User: The target is a DUF2384 domain-containing protein from Variovorax.

Target sequence: MDQAPTQRPLHDPAGQGTADHRRLAQQLCDVVDGREILSPAKFIEMVGMDLDSFASNAHVHRSTVIRAPGAESIQSHIRTSLQVLAAVTTVSGGALKSAVFWYRNEPLAPFNYKTAESLVAEGRAADVLNLLESYQAGFVG

Starting binder: MSIKEELEEIEKELEEVEDKLDEVNDKVSKKLKKARKKAEEAGDEELAERIRLLHIRSDYIFVRLYAGVSALVRRVRRLLR

Backbone model:
């Protein structure tokens, strides 16, 4: 028997995090030379960071961000950062500004009080995602 | 001057704008960071926060301006091929 559609989509088995990630990615979409990319400019404005901080976190020179925003290293960094931000919005119940604040500022005791932003910059986004997943599995808060 | 030479000159001028935008953004960004630090040292938290927000907005604008000029450069290059 089909329950009311508002309770659970039948064919969206992992969809909350993926839908949130897709929604954030759509906000960052830009078209460069006929190709869609995730805009570093829109990302720094969304997160409230300067260009040098973004470049440092992505491990590129600032000029690379300006001259080649579609470079795979930059695109991969934005996508990974969005995965974490989307997961935070899912756990926290959805306010992007609150998720950004947590991402940039919350010291994470299991990781020597590093922030999620710092861990993502270190290539440890999976550790942050695992932590957030444990919040959902055993606890909401 | 031939049409090709005129387009090549335009391409060069636009590339110089790209380079200047990169250079000026770097300088303005560093000056805004310094100004923010001075406001913090003076205890003026409100000014420091306004400068921080200006810095973020400035970086956003410069990256967008560069992208716009770069799109023009690519269009000129397509005419030259």

All structures and binding effects here are predictions, with no binder made or measured.

What does Arg57Tyr do to the binder?

Advisor: It is predicted to be deleterious. Arg57, on the binder's second helix, forms a salt bridge with the target's Glu45. With tyrosine the binder cannot be placed reliably, perhaps because a neutral ring cannot replace that charge pair. The starting design remains the current lead.

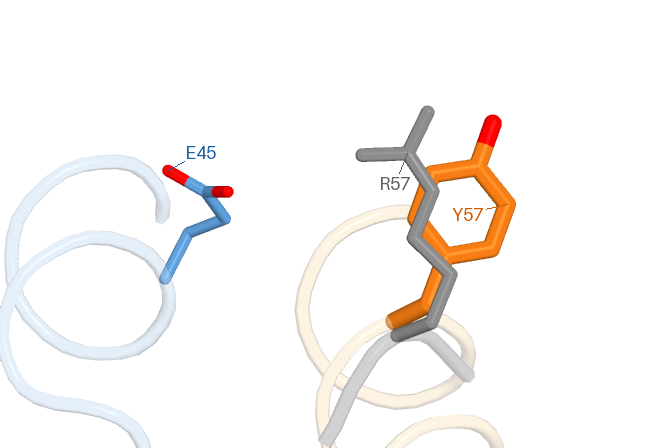
Arg57Tyr beside target Glu45, with the old side chain gray, the new one orange and the target blue. Dashes in these pictures mark polar contacts in a single prediction; the text follows the consensus of the predictions, so the two can differ.

User: What about Arg64Glu/Tyr66Asn?

Advisor: This design underperforms badly in silico. On the second helix, Arg64 pairs with target Asp30 and rests against Ala41, while binder Tyr66 lies against target Ile66 and hydrogen-bonds to Arg67. No dependable binding mode emerges afterward, and the charge reversal cannot be separated from the loss of the ring.

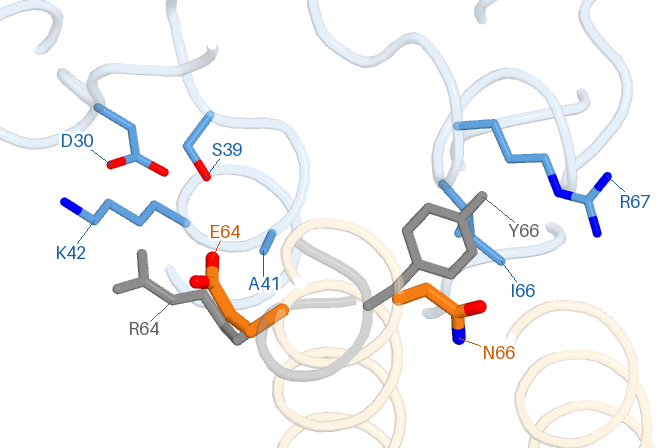
Arg64Glu/Tyr66Asn with target Asp30, Ala41, Lys42, Ile66 and Arg67.

User: And Ile56Val?

Advisor: It is expected to enhance affinity, and this design becomes the current lead. Both side chains sit against the target's Gly48 and Met49 loop. Valine, one carbon smaller, may fit there more comfortably, though the unchanged contacts do not explain the gain.

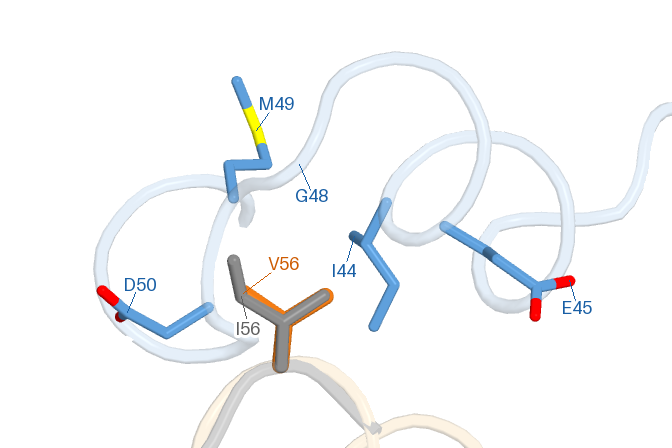
Ile56Val with target Gly48, Met49 and their neighbors.

User: How does Asp19His fare?

Advisor: The substitution is predicted to destabilize the complex. Asp19, on the first helix, makes a salt bridge with target Arg67, which histidine only grazes. Other contacts shift too, but losing the negative charge is the simplest explanation.

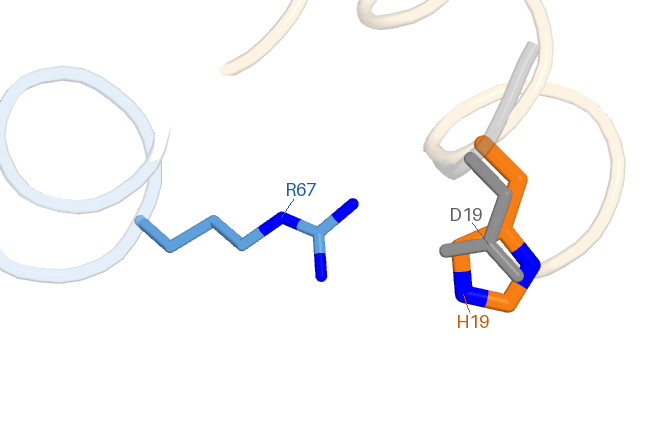
Asp19His beside target Arg67.

User: What happens with Tyr60Glu?

Advisor: Affinity is expected to fall. Tyr60, midway along the second helix, lies across the target's Ala41, Lys42 and Glu45. Glutamate trades the Lys42 contact for Ile44 and puts a negative charge near Glu45, so repulsion and lost aromatic surface may both contribute.

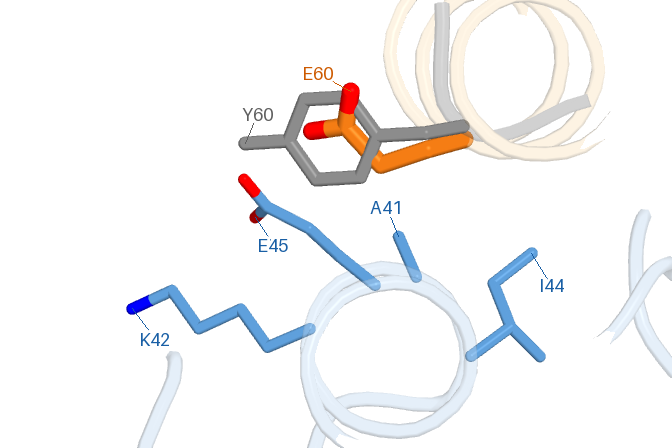
Tyr60Glu with target Ala41, Lys42, Ile44 and Glu45.

User: And Arg74Glu?

Advisor: It is predicted to be neutral, so the current lead stays. A salt bridge to target Asp33 gives way to neighboring like charges, and binder Arg64 loses its pairing with target Asp30. Apparently neither bridge contributes much.

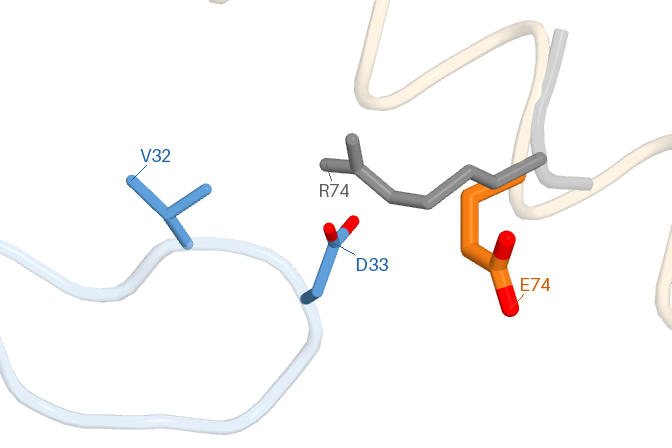
Arg74Glu beside target Val32 and Asp33.

User: What does Asn25Asp do?

Advisor: It is predicted to be very harmful. Asn25, on the first helix, hydrogen-bonds to target Arg62, and with aspartate the binder has no well-defined placement. An acid might seem a natural partner for arginine, so this contact leaves the result unexplained.

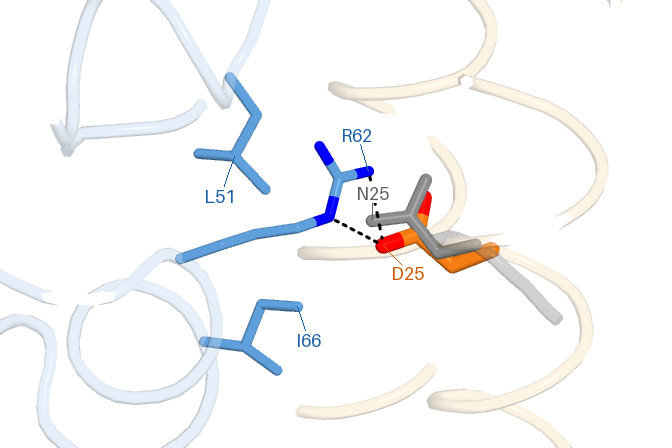
Asn25Asp with target Leu51, Arg62 and Ile66.

User: How about Tyr60Lys?

Advisor: This is expected to reduce affinity sharply. Lysine gains a salt bridge with target Glu45 but gives up the ring's contacts with Ala41 and Lys42, and binder Arg64 loses touch with target Ala41 and Asp30. Since both charges underperform at position 60, broad packing probably matters more than charge pairing.

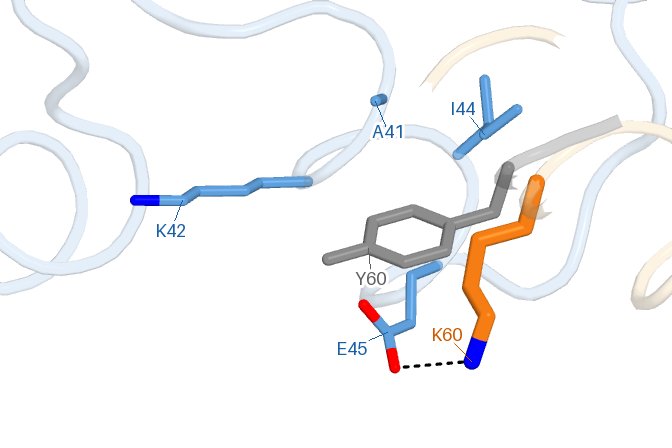
Tyr60Lys with target Ala41, Lys42, Ile44 and Glu45.

User: And Arg57Lys?

Advisor: It is predicted to be harmless, but offers no gain and is not kept. Lysine preserves the salt bridge with target Glu45. Set beside the tyrosine result, this suggests that positive charge is what counts at position 57.

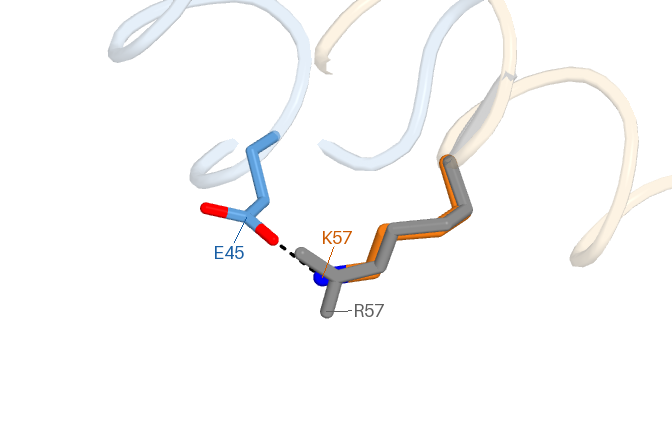
Arg57Lys beside target Glu45.

User: What comes of Asp26Glu/Val63Leu?

Advisor: This design outperforms the current lead by a wide margin in silico and replaces it. On the second helix, Val63 touches target Ala41 and Leu51, while the longer leucine also reaches Ile44, Val65 and Ile66. On the first, Glu26 stays against target Arg62, losing the salt bridge but escaping the like charge of target Asp52. Fuller hydrophobic packing and less repulsion could both help, and neither substitution is isolated.

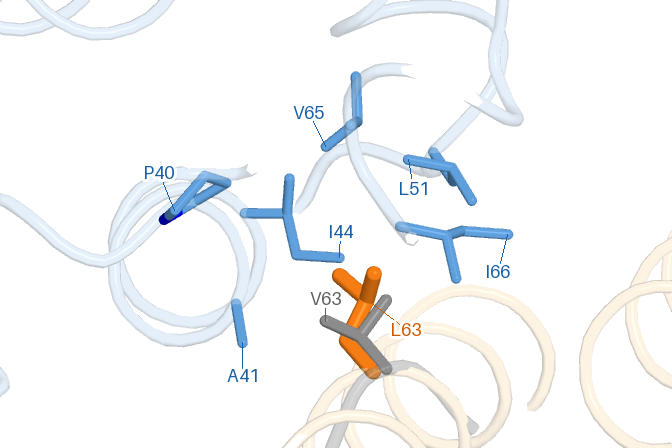
Val63Leu among target Ala41, Ile44, Leu51, Val65 and Ile66.

User: What about Ser29Glu?

Advisor: It is predicted to be deleterious. Ser29, on the first helix, only brushes the target's Asp52 and Arg62. Glutamate pairs with Arg62 but approaches the acidic Asp50 and Asp52, while binder Glu26 loses its contact with that arginine. Those costs seem to outweigh the new bridge.

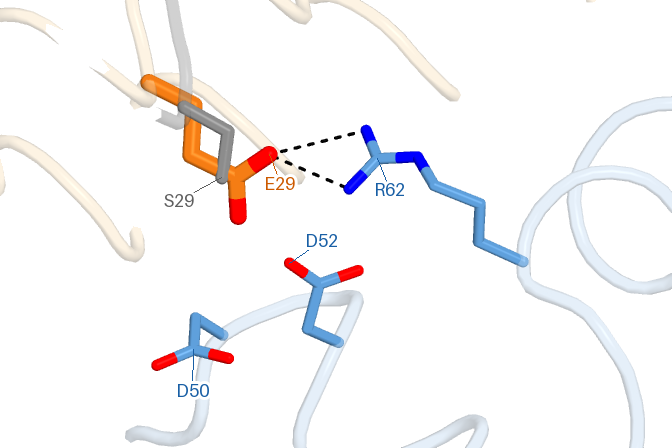
Ser29Glu with target Asp50, Asp52 and Arg62.

User: How does Tyr60Leu/Arg74Ala do?

Advisor: The pair is predicted to destabilize the complex severely. Leu60 contacts target Ile44 in place of Lys42, Ala74 hardly reaches target Asp33, and the binder's Lys33 and Arg57 lose their bridges to target Asp52 and Glu45. Position 74 tolerates glutamate, which points toward the missing tyrosine without proving it responsible.

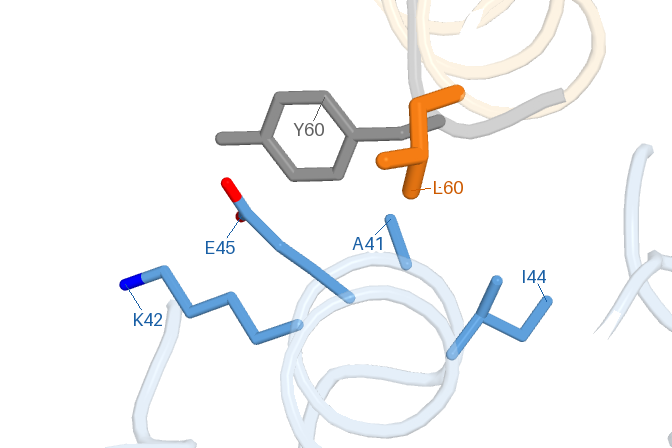
Tyr60Leu with target Ala41, Lys42, Ile44 and Glu45.

User: And Arg78Lys?

Advisor: Affinity is expected to stay about the same, and arginine is retained. Near the binder's C-terminus, Arg78 pairs with target Asp33, whereas lysine finds no lasting partner. This edge of the interface again looks dispensable.

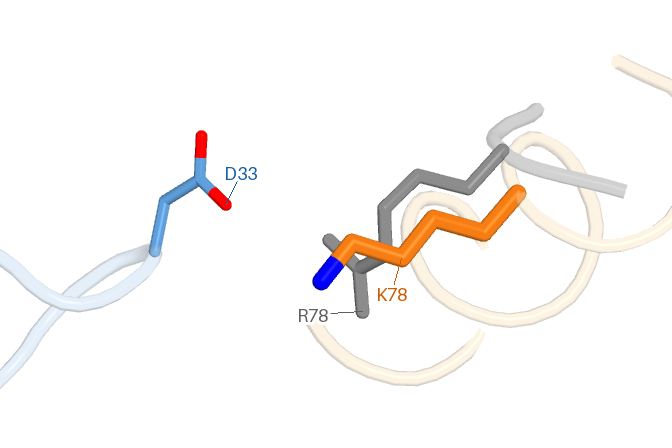
Arg78Lys beside target Asp33.

User: What does Leu63Tyr do?

Advisor: It is predicted to be highly deleterious. Leucine nestles among the target's Ala41, Ile44, Leu51, Val65 and Ile66, and tyrosine yields no trustworthy model of the complex. Its ring and hydroxyl are probably too bulky or too polar for this hydrophobic pocket.

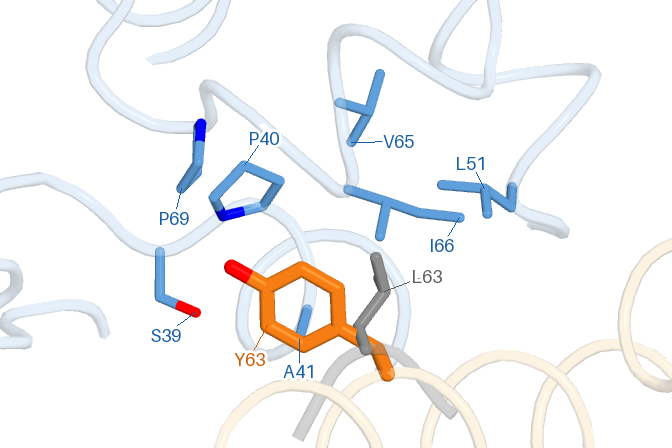
Leu63Tyr among target Pro40, Ala41, Leu51, Val65 and Ile66.

User: How about Leu80Met?

Advisor: This one is predicted to be neutral and is not carried forward. Position 80 lies at the end of the second helix, where neither side chain consistently meets the target.

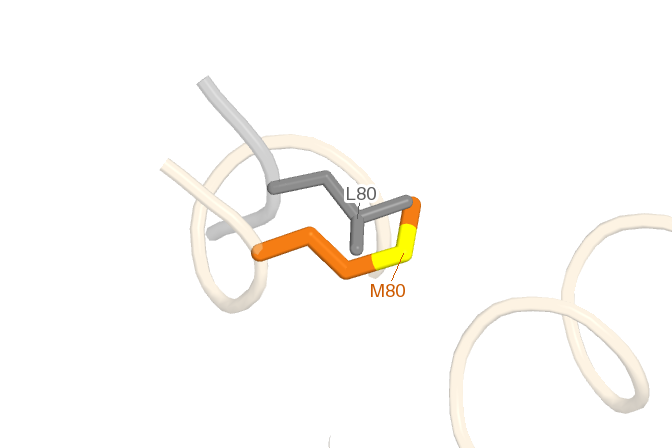
Leu80Met, with no target residue near enough to draw.

User: And Arg52Leu/Tyr60Gln?

Advisor: The design underperforms in silico. Binder Arg52 hydrogen-bonds to the backbone of target Gly48, despite the nearby positive Arg104, and leucine makes no persistent contact. Gln60 hydrogen-bonds to target Glu45 and touches Ala41 and Ile44, but leaves Lys42. Either substitution could account for the decline.

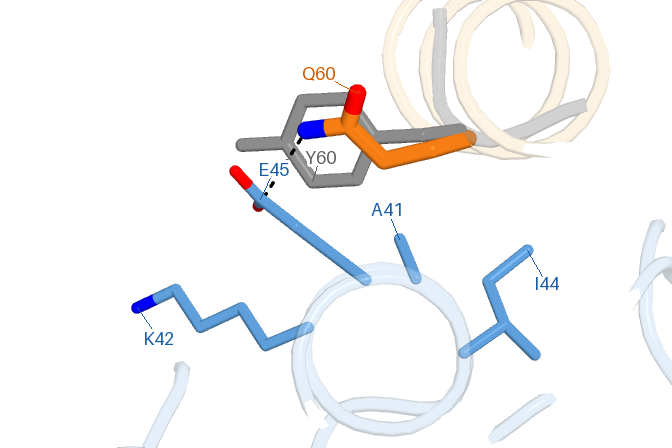
Tyr60Gln with target Ala41, Lys42, Ile44 and Glu45.

User: What happens with Asp22Val?

Advisor: It is predicted to be beneficial and joins the current lead. Asp22, on the first helix, hydrogen-bonds to target Ser63, pairs with Arg67 and touches Ile66. Valine keeps only the Ile66 contact. A nonpolar neighbor may suit that isoleucine better, sparing the cost of stripping water from a charge.

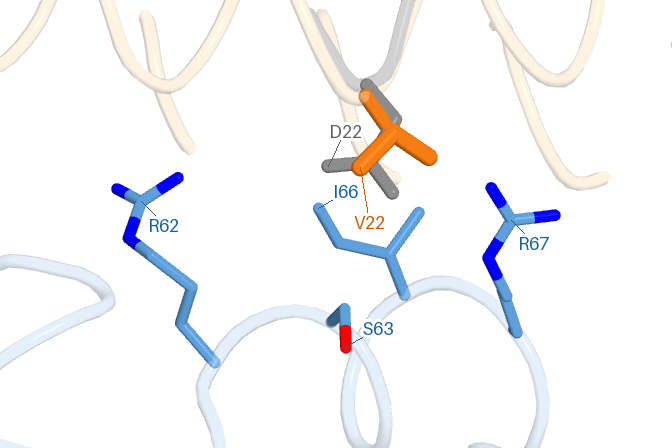
Asp22Val with target Arg62, Ser63, Ile66 and Arg67.

User: What about Leu63Ala?

Advisor: It is expected to reduce affinity. In the current lead, leucine contacts target Ala41, Val65 and Ile66. Alanine reaches only Ala41, and binder Val22 also parts from Ile66, suggesting an underfilled pocket.

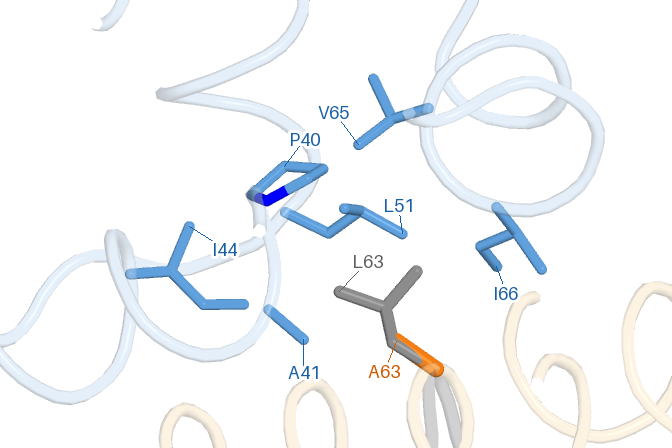
Leu63Ala among target Ala41, Ile44, Leu51, Val65 and Ile66.

User: And Lys33Phe?

Advisor: It is predicted to be harmless, leaving the current lead in place. Lys33, on the first helix, forms a salt bridge with target Asp52, while phenylalanine makes no sustained contact. Binder Leu63 regains contact with target Leu51, so the bridge may be minor or its loss offset.

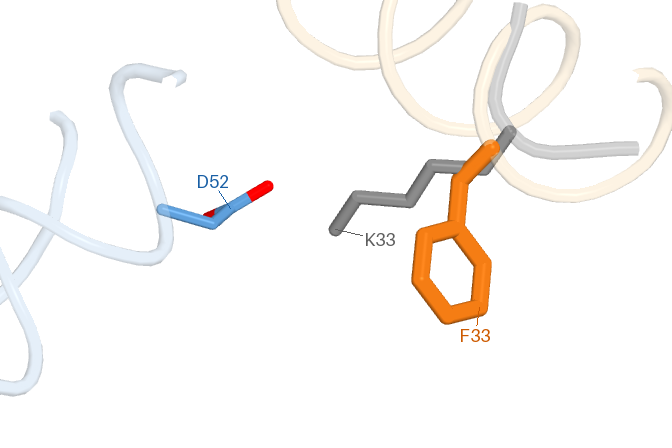
Lys33Phe beside target Asp52.

User: Which design is best overall, and what does this target want from a binder?

Advisor: The best carries Asp22Val/Asp26Glu/Ile56Val/Val63Leu. It far outperforms the starting design in silico, with a confidently predicted interface.

Its sequence: MSIKEELEEIEKELEEVEDKLVEVNEKVSKKLKKARKKAEEAGDEELAERIRLLHVRSDYIFLRLYAGVSALVRRVRRLLR

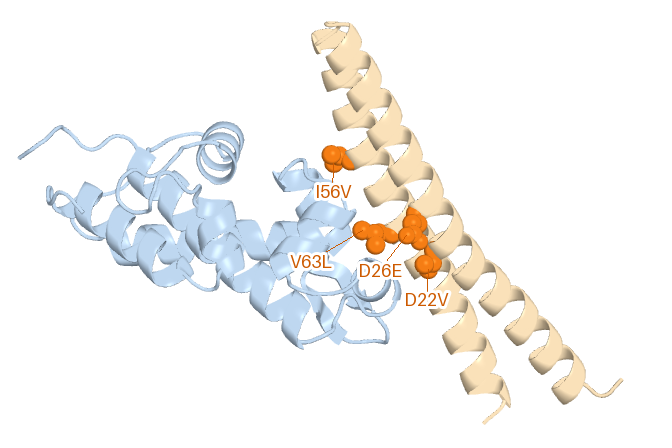
The final complex, with the target pale blue, the binder pale orange and the side chains that differ from the start as orange spheres.

The predictions favor well-fitted packing at the center of the interface. That means leucine at binder position 63 for the pocket around target Ala41, Val65 and Ile66, valine at 22 beside Ile66, valine at 56 against Gly48 and Met49, and tyrosine at 60 across Ala41, Lys42 and Glu45.

Around that core, they favor a positive residue at binder position 57 for target Glu45, aspartate at 19 for Arg67 and asparagine at 25 for Arg62. The binder's Glu26, Arg52, Arg64 and Tyr66 are reasonable to keep, though each is judged only within a paired substitution. Positions 33, 74, 78 and 80 appear more forgiving.

They disfavor a tiny or bulky residue at 63, replacing the ring at 60 with a charge, and acids at 25 or 29. A new salt bridge is no guarantee of better predicted affinity, especially when it costs packing or brings like charges together.